The target was Endoribonuclease L-PSP from Halobacteria.

Target sequence: MSENITRKERDSSLTSPYSVRNRSLQLVCFDGQVPSKETVADQDVRTQTVKALERVHTVAAEAGVSRQDLMRTTVYLTDMNQLEAVTQAYDEFFEGQRPSRTFVGVEQLPNDATVQIEATGVCK

Starting nanobody, numbered sequentially along the chain: EVQLVESGGGVVQPGGSLRLSCAASGFTFSGYDMYWYRQAAGIERELIASILIDGFTLYVDSVKGRFTISRDNSENTMYLQMNSLRAEDTGLYYCAAEPSGESYYGGGGGREYWGQGTLVTVSS

Structure prediction before any mutation:
Amino acid sequence: MSENITRKERDSSLTSPYSVRNRSLQLVCFDGQVPSKETVADQDVRTQTVKALERVHTVAAEAGVSRQDLMRTTVYLTDMNQLEAVTQAYDEFFEGQRPSRTFVGVEQLPNDATVQIEATGVCK
Amino acid sequence: EVQLVESGGGVVQPGGSLRLSCAASGFTFSGYDMYWYRQAAGIERELIASILIDGFTLYVDSVKGRFTISRDNSENTMYLQMNSLRAEDTGLYYCAAEPSGESYYGGGGGREYWGQGTLVTVSS
Repeated sequence: MSENITRKERDSSLTSPYSVRNRSLQLVCFDGQVPSKETVADQDVRTQTVKALERVHTVAAEAGVSRQDLMRTTVYLTDMNQLEAVTQAYDEFFEGQRPSRTFVGVEQLPNDATVQIEATGVCK
Repeated sequence: EVQLVESGGGVVQPGGSLRLSCAASGFTFSGYDMYWYRQAAGIERELIASILIDGFTLYVDSVKGRFTISRDNSENTMYLQMNSLRAEDTGLYYCAAEPSGESYYGGGGGREYWGQGTLVTVSS
């Protein structure tokens, strides 16, 4: 039985149809991350975003996924008027080498957090 | 008893350097993410640098390239090397500690701890 799978050219921002060699990459999906309750209680949206991103780093590192191997993030926020501050903290974290991203306004998040960040990455 | 004690602050001319230390006791230092905040007069304190338990570091843009955060788990000490100091760097510098991996699910692990601050003055 052949294990070779013909690879098709696709949008490089998506997981591609795989060949045997492409199956050496694993897709890892991480739970959404919010800041701690203490951070939510006392700190502004910029700091909440930084700490949510640091939690993404922590769970990704446990799975062997570096910041550069994150492919997709979805950023949920309860106040779209704060988008600029959230984006600034996000861009500082990724230093211009960011994954694809979507910002979504929501009514409420766990812990009454202002921000939650969900990520997907790849590892070998 | 938990203690975080900052030291190394002082008066320095623009362009100069200082090294701050944060000596920790009373908790398992290697299990805590560590942070430097600064507070200028009349301004809310701001997070400026993070160092996580795996050594990951993050800086706000205003200090990136000039400040270096580090930690020595064998000495239970975190450091902030501050180079190319500017007048706007003047303020009280606080260290803070949070348990790594805290989740909004709450397992109320350790709590956030703060030092009392060390003053840095950059004057011509």

All structures and effects on binding described here are a prediction model's estimates, presumably reasonable but never measured.

The first variant carried Tyr35→Trp in CDR1, where the tyrosine lay against Lys51 and hydrogen-bonded to Glu54, both on a target helix. Computed binding fell sharply, and the starting design remained the template. The variant could not be placed reliably on the target, which left the cause unclear.

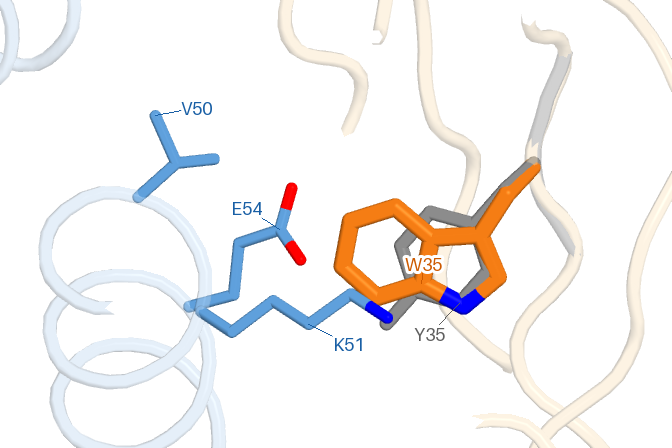
Tyr35→Trp laid onto the template's pose, with the old side chain gray, the new one orange, and target Val50, Lys51 and Glu54 blue. In every panel, a dashed line is a polar contact in that particular model; the text goes by what most predictions agree on, which may be fewer bonds.

Phe56→Leu + Ser103→Arg changed a CDR2 ring that rested on target His57, Arg67 and Phe93, and a CDR3 serine that grazed target Arg55. The pair was predicted to impair binding severely. No dependable pose emerged, and the two effects could not be separated.

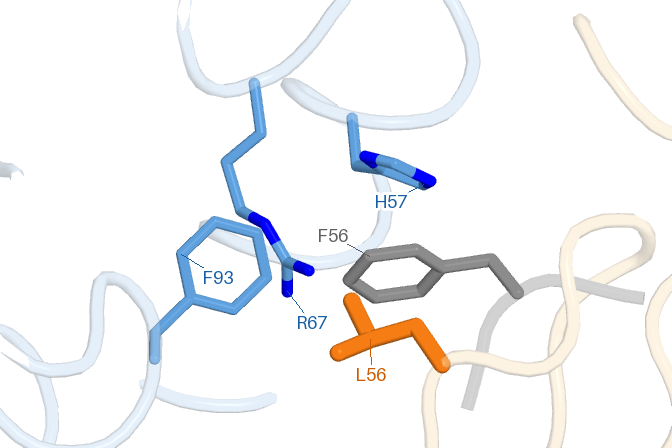
Phe56→Leu beside target His57, Arg67 and Phe93.

Phe56→Tyr added a hydroxyl to the ring lying against target His57, Arg67 and Phe93. This variant was expected to be a much weaker binder. Its placement was uncertain, but a hydroxyl is costly to bury without a partner, which may have mattered here.

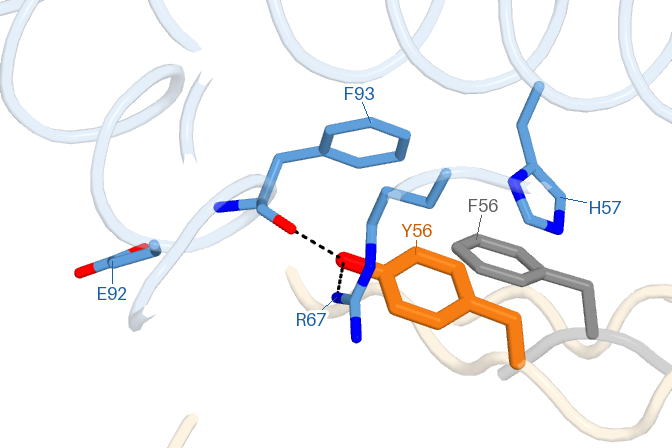
Phe56→Tyr with target His57, Arg67, Glu92 and Phe93.

Phe56→Leu alone replaced the ring at that same patch with a branched aliphatic side chain. Computed binding went far down, with no trustworthy pose. The leucine was thus harmful even without Ser103→Arg, suggesting that hydrophobicity could not stand in for a flat aromatic face.

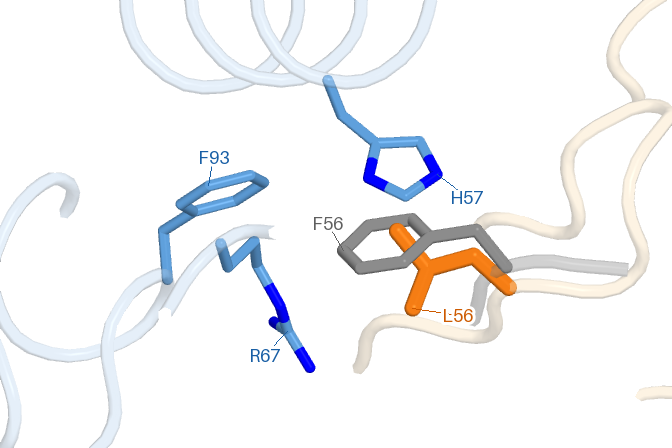
Phe56→Leu near target His57, Arg67 and Phe93.

Phe56→Tyr + Glu102→Pro altered the same ring along with a CDR3 residue whose backbone hydrogen-bonded to target Arg55. Predicted binding was greatly impaired, and the new contacts could not be assigned. Proline may have constrained the loop, but the tyrosine had already caused a large loss alone.

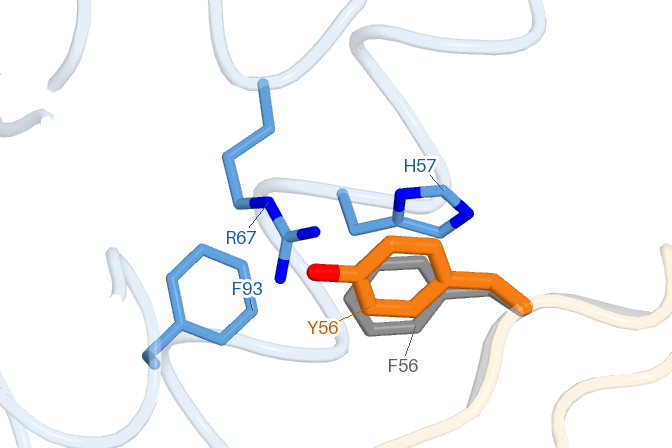
Phe56→Tyr laid onto the template's pose, with target His57, Arg67 and Phe93.

Phe56→Thr put a small polar residue where the ring had met target His57, Arg67 and Phe93. The result was expected to be a far weaker binder. The complex was poorly defined, but threonine was probably too short to cover that surface.

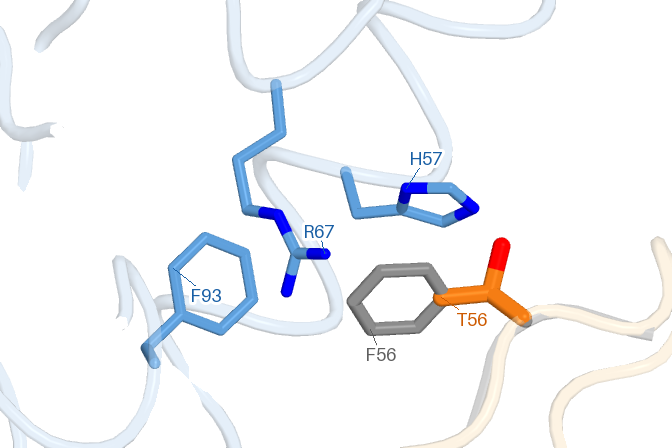
Phe56→Thr overlaid on the template's pose, beside target His57, Arg67 and Phe93.

Arg111→Tyr replaced a CDR3 arginine that only brushed target Glu38. Computed binding went up, and this variant became the template. The tyrosine's contact with Glu38 was just as marginal, so the contacts did not explain the gain.

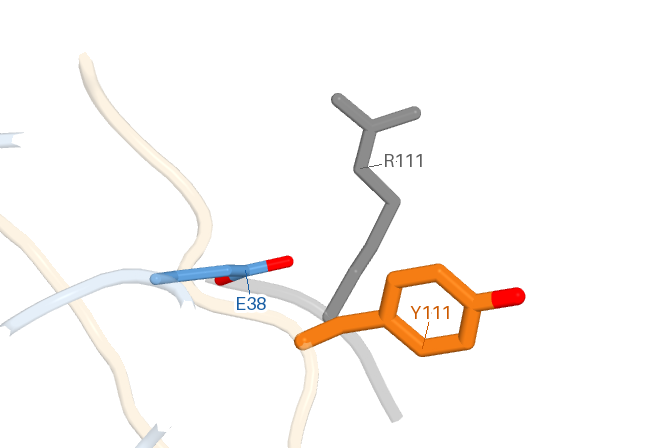
Arg111→Tyr next to target Glu38.

Leu52→Ala + Tyr111→Arg shortened a CDR2 leucine seated on target Glu54 and His57, and restored the arginine near target Glu38. Together they were predicted to impair binding greatly, and no reliable pose was found. The reversion undid a favorable substitution, and lost packing at position 52 may have added to the cost.

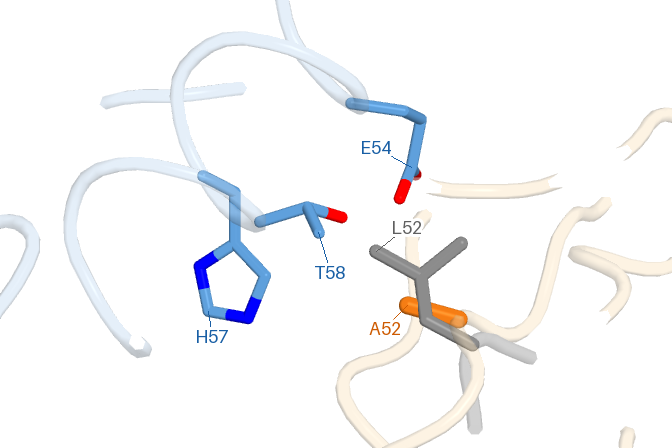
Leu52→Ala with target Glu54, His57 and Thr58.

Asp54→Leu + Tyr104→Asn removed a CDR2 aspartate that touched and hydrogen-bonded to target His57, and a CDR3 ring lying on the target's loop residues Val34, Pro110 and Asn111. Computed binding dropped steeply. In a shifted pose, Leu54 met target Glu54, His57 and Phe93, while Asn104 hardly reached target Arg55. Binder Asp33 gained a salt bridge to target Lys51 but sat near the like-charged Glu54, and binder Tyr35 lost its hold on both. Either substitution could have unsettled this polar network.

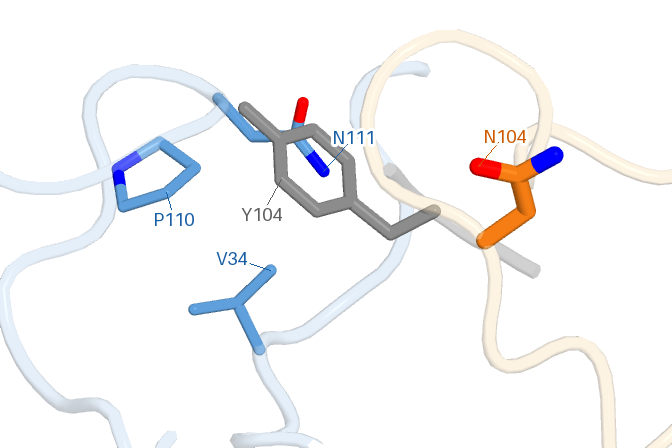
Tyr104→Asn with target Val34, Pro110 and Asn111.

Tyr104→Leu exchanged the ring on target Val34, Pro110 and Asn111 for a smaller hydrophobic group. Computed binding was essentially unchanged, and the template kept its tyrosine. The leucine settled against target Gln33 and Val34, which apparently served about as well.

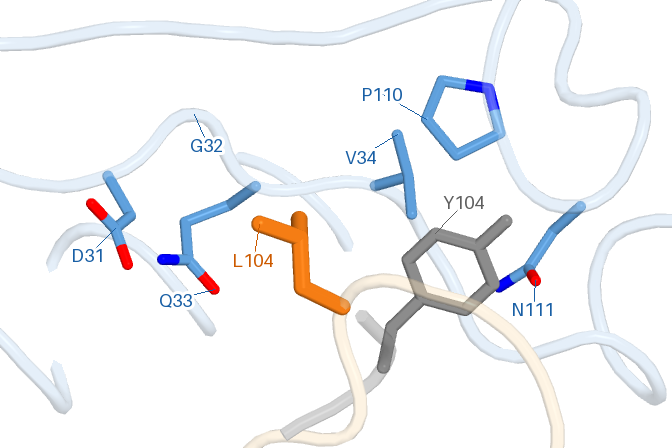
Tyr104→Leu among target Asp31, Gly32, Gln33, Val34, Pro110 and Asn111.

Phe56→Tyr was then made in the Tyr111 template, where the ring still contacted target His57, Arg67 and Phe93. The variant was expected to be a weaker binder, though the loss was smaller than in the starting design. Tyr56 stayed on His57 and Phe93 but no longer leaned on Arg67, consistent with a hydroxyl that fitted the site poorly.

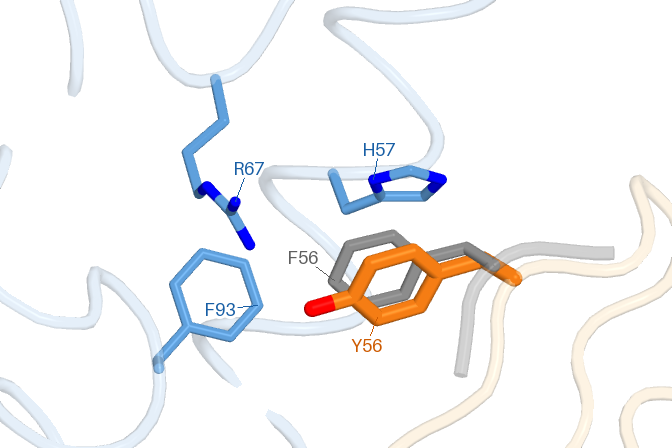
Phe56→Tyr alongside target His57, Arg67 and Phe93.

Tyr35→Trp + Leu58→Trp enlarged both the CDR1 residue on target Lys51 and Glu54 and a CDR2 leucine touching target Phe93. The pair was predicted to improve binding, and both substitutions entered the template. Trp35 preserved the packing on Lys51 and the hydrogen bond to Glu54, and Trp58 reached target Val50 as well as Phe93, although binder Glu98 lost its salt bridge to Lys51. Wider hydrophobic coverage may have helped. However, Trp35 had fared badly alone, and either Trp58 or the template's Tyr111 could have made the difference.

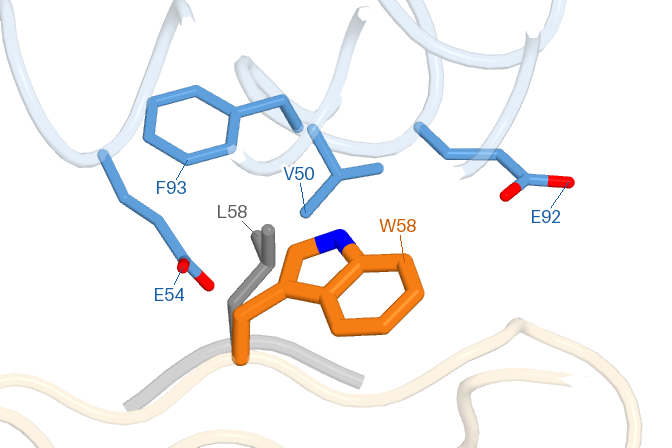
Leu58→Trp with target Val50, Glu54, Glu92 and Phe93.

Glu102→Asp + Gly106→Ser changed two CDR3 residues, the first bonded through its backbone to target Arg55 and the second without lasting target contact. Predicted binding stayed about level, and neither was kept. Asp102 formed a salt bridge with Arg55 in place of the backbone bond, perhaps an even trade, while Ser106 found no steady partner.

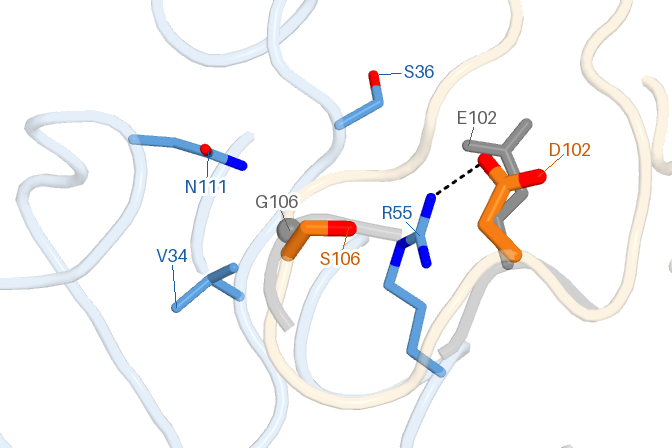
Glu102→Asp + Gly106→Ser with target Val34, Ser36, Arg55 and Asn111.

Leu52→Gly + Phe56→Tyr removed the side chain lying on target Glu54 and His57 and modified the ring that now touched target His57 and Phe93. This variant was expected to be a much weaker binder and had no well-defined pose. Tyr56 had been unfavorable before, and glycine plausibly both left a gap and loosened CDR2.

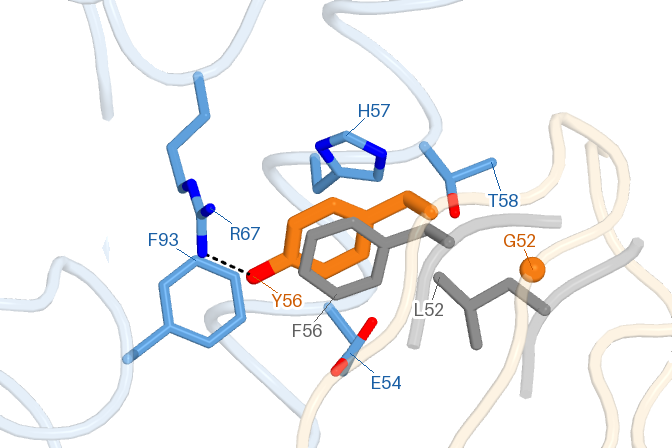
Leu52→Gly + Phe56→Tyr with target Glu54, His57, Thr58, Arg67 and Phe93.

Phe56→Leu + Gly106→Ser replaced the ring on target His57 and Phe93 and the CDR3 glycine that lacked a stable contact. Computed binding went down heavily. Leu56 still reached both target residues and Ser106 remained unengaged, but the pose moved. Binder Tyr104 picked up target Gln33, Arg55 and Thr58, while binder Glu102 lost its bond to Arg55 and binder Glu112 its packing against target Glu38. The leucine was the likelier cause, given its effect alone.

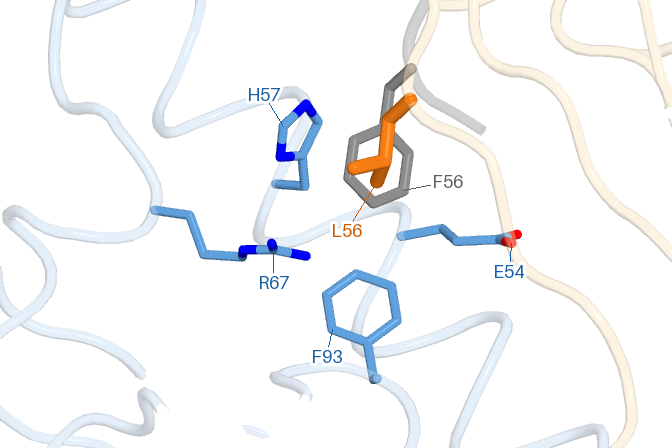
Phe56→Leu with target Glu54, His57, Arg67 and Phe93.

Asp54→Ala + Glu102→Asp altered the binder's hydrogen-bond partners for target His57 and Arg55, respectively. The combination was predicted to impair binding strongly. Ala54 made no sustained contact, Asp102 only skimmed target Gln33 and Arg55, and binder Leu52 came off His57, although binder Glu112 gained a hydrogen bond to target Thr39. Because Asp102 had been tolerated in another pairing, the loss of the grip on His57 was the more plausible explanation.

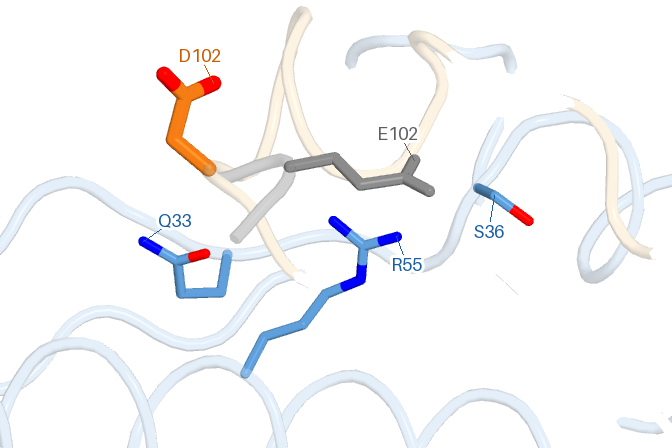
Glu102→Asp near target Gln33, Ser36 and Arg55.

Asp33→Asn + Gly108→Tyr changed a CDR1 and a CDR3 residue, neither in steady contact with the target. The variant was expected to be a stronger binder and became the template. Asn33 hydrogen-bonded to target Thr58, while Tyr108 lay on target Pro110 and made a backbone hydrogen bond with Asn111. The pose shifted, giving the binder's framework Arg45 a salt bridge to target Asp42 and a backbone hydrogen bond with Gln43. Binder Leu47 traded target Val50 for Lys51, and packing was lost between binder Tyr37 and target Gln43 and between binder Trp58 and target Phe93. Removing a negative charge near target Glu54 and laying a ring on proline could each have helped, but neither was tested alone.

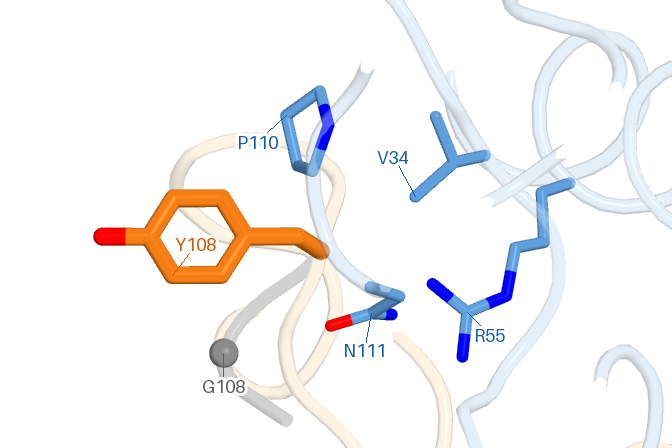
Gly108→Tyr, with the old binder laid onto the new pose, near target Val34, Arg55, Pro110 and Asn111.

The best design overall carried Asp33→Asn + Tyr35→Trp + Leu58→Trp + Gly108→Tyr + Arg111→Tyr. Its interface was modelled with confidence, and it was expected to be a far stronger binder than the starting nanobody.

Final sequence: EVQLVESGGGVVQPGGSLRLSCAASGFTFSGYNMWWYRQAAGIERELIASILIDGFTWYVDSVKGRFTISRDNSENTMYLQMNSLRAEDTGLYYCAAEPSGESYYGGYGGYEYWGQGTLVTVSS

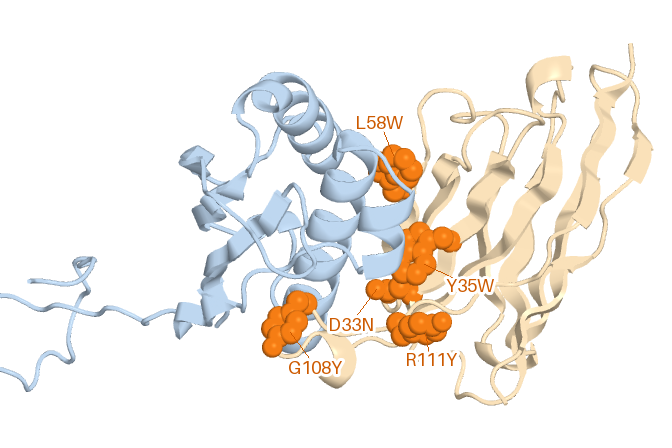
The whole final complex, with the target pale blue, the binder pale orange and the side chains that differ from the start as orange spheres.

The predictions favored a binder whose CDR2 fitted closely around target His57. That meant phenylalanine at binder position 56, also reaching target Arg67 and Phe93, with leucine at 52 for packing and aspartate at 54 for a hydrogen bond, though the last two were only changed in pairs. Along the same helix, target Lys51 and Glu54 were served by an aromatic hydrogen-bond donor at binder position 35, supported by binder Tyr37, Ser50 and Glu112. Tryptophan at 35 was favored only in a design that also had Tyr111 and Trp58, the latter covering target Val50.

The predictions also favored neutral, polar Asn33 facing target Thr58 together with aromatic Tyr108 on target Pro110, and tyrosine over arginine at binder position 111. Position 104 accepted leucine as readily as tyrosine in the template where they were compared. The substitutions to avoid, by these predictions, were tyrosine, leucine or threonine at binder position 56 and, less certainly, shrinking Leu52 or giving position 54 a nonpolar side chain.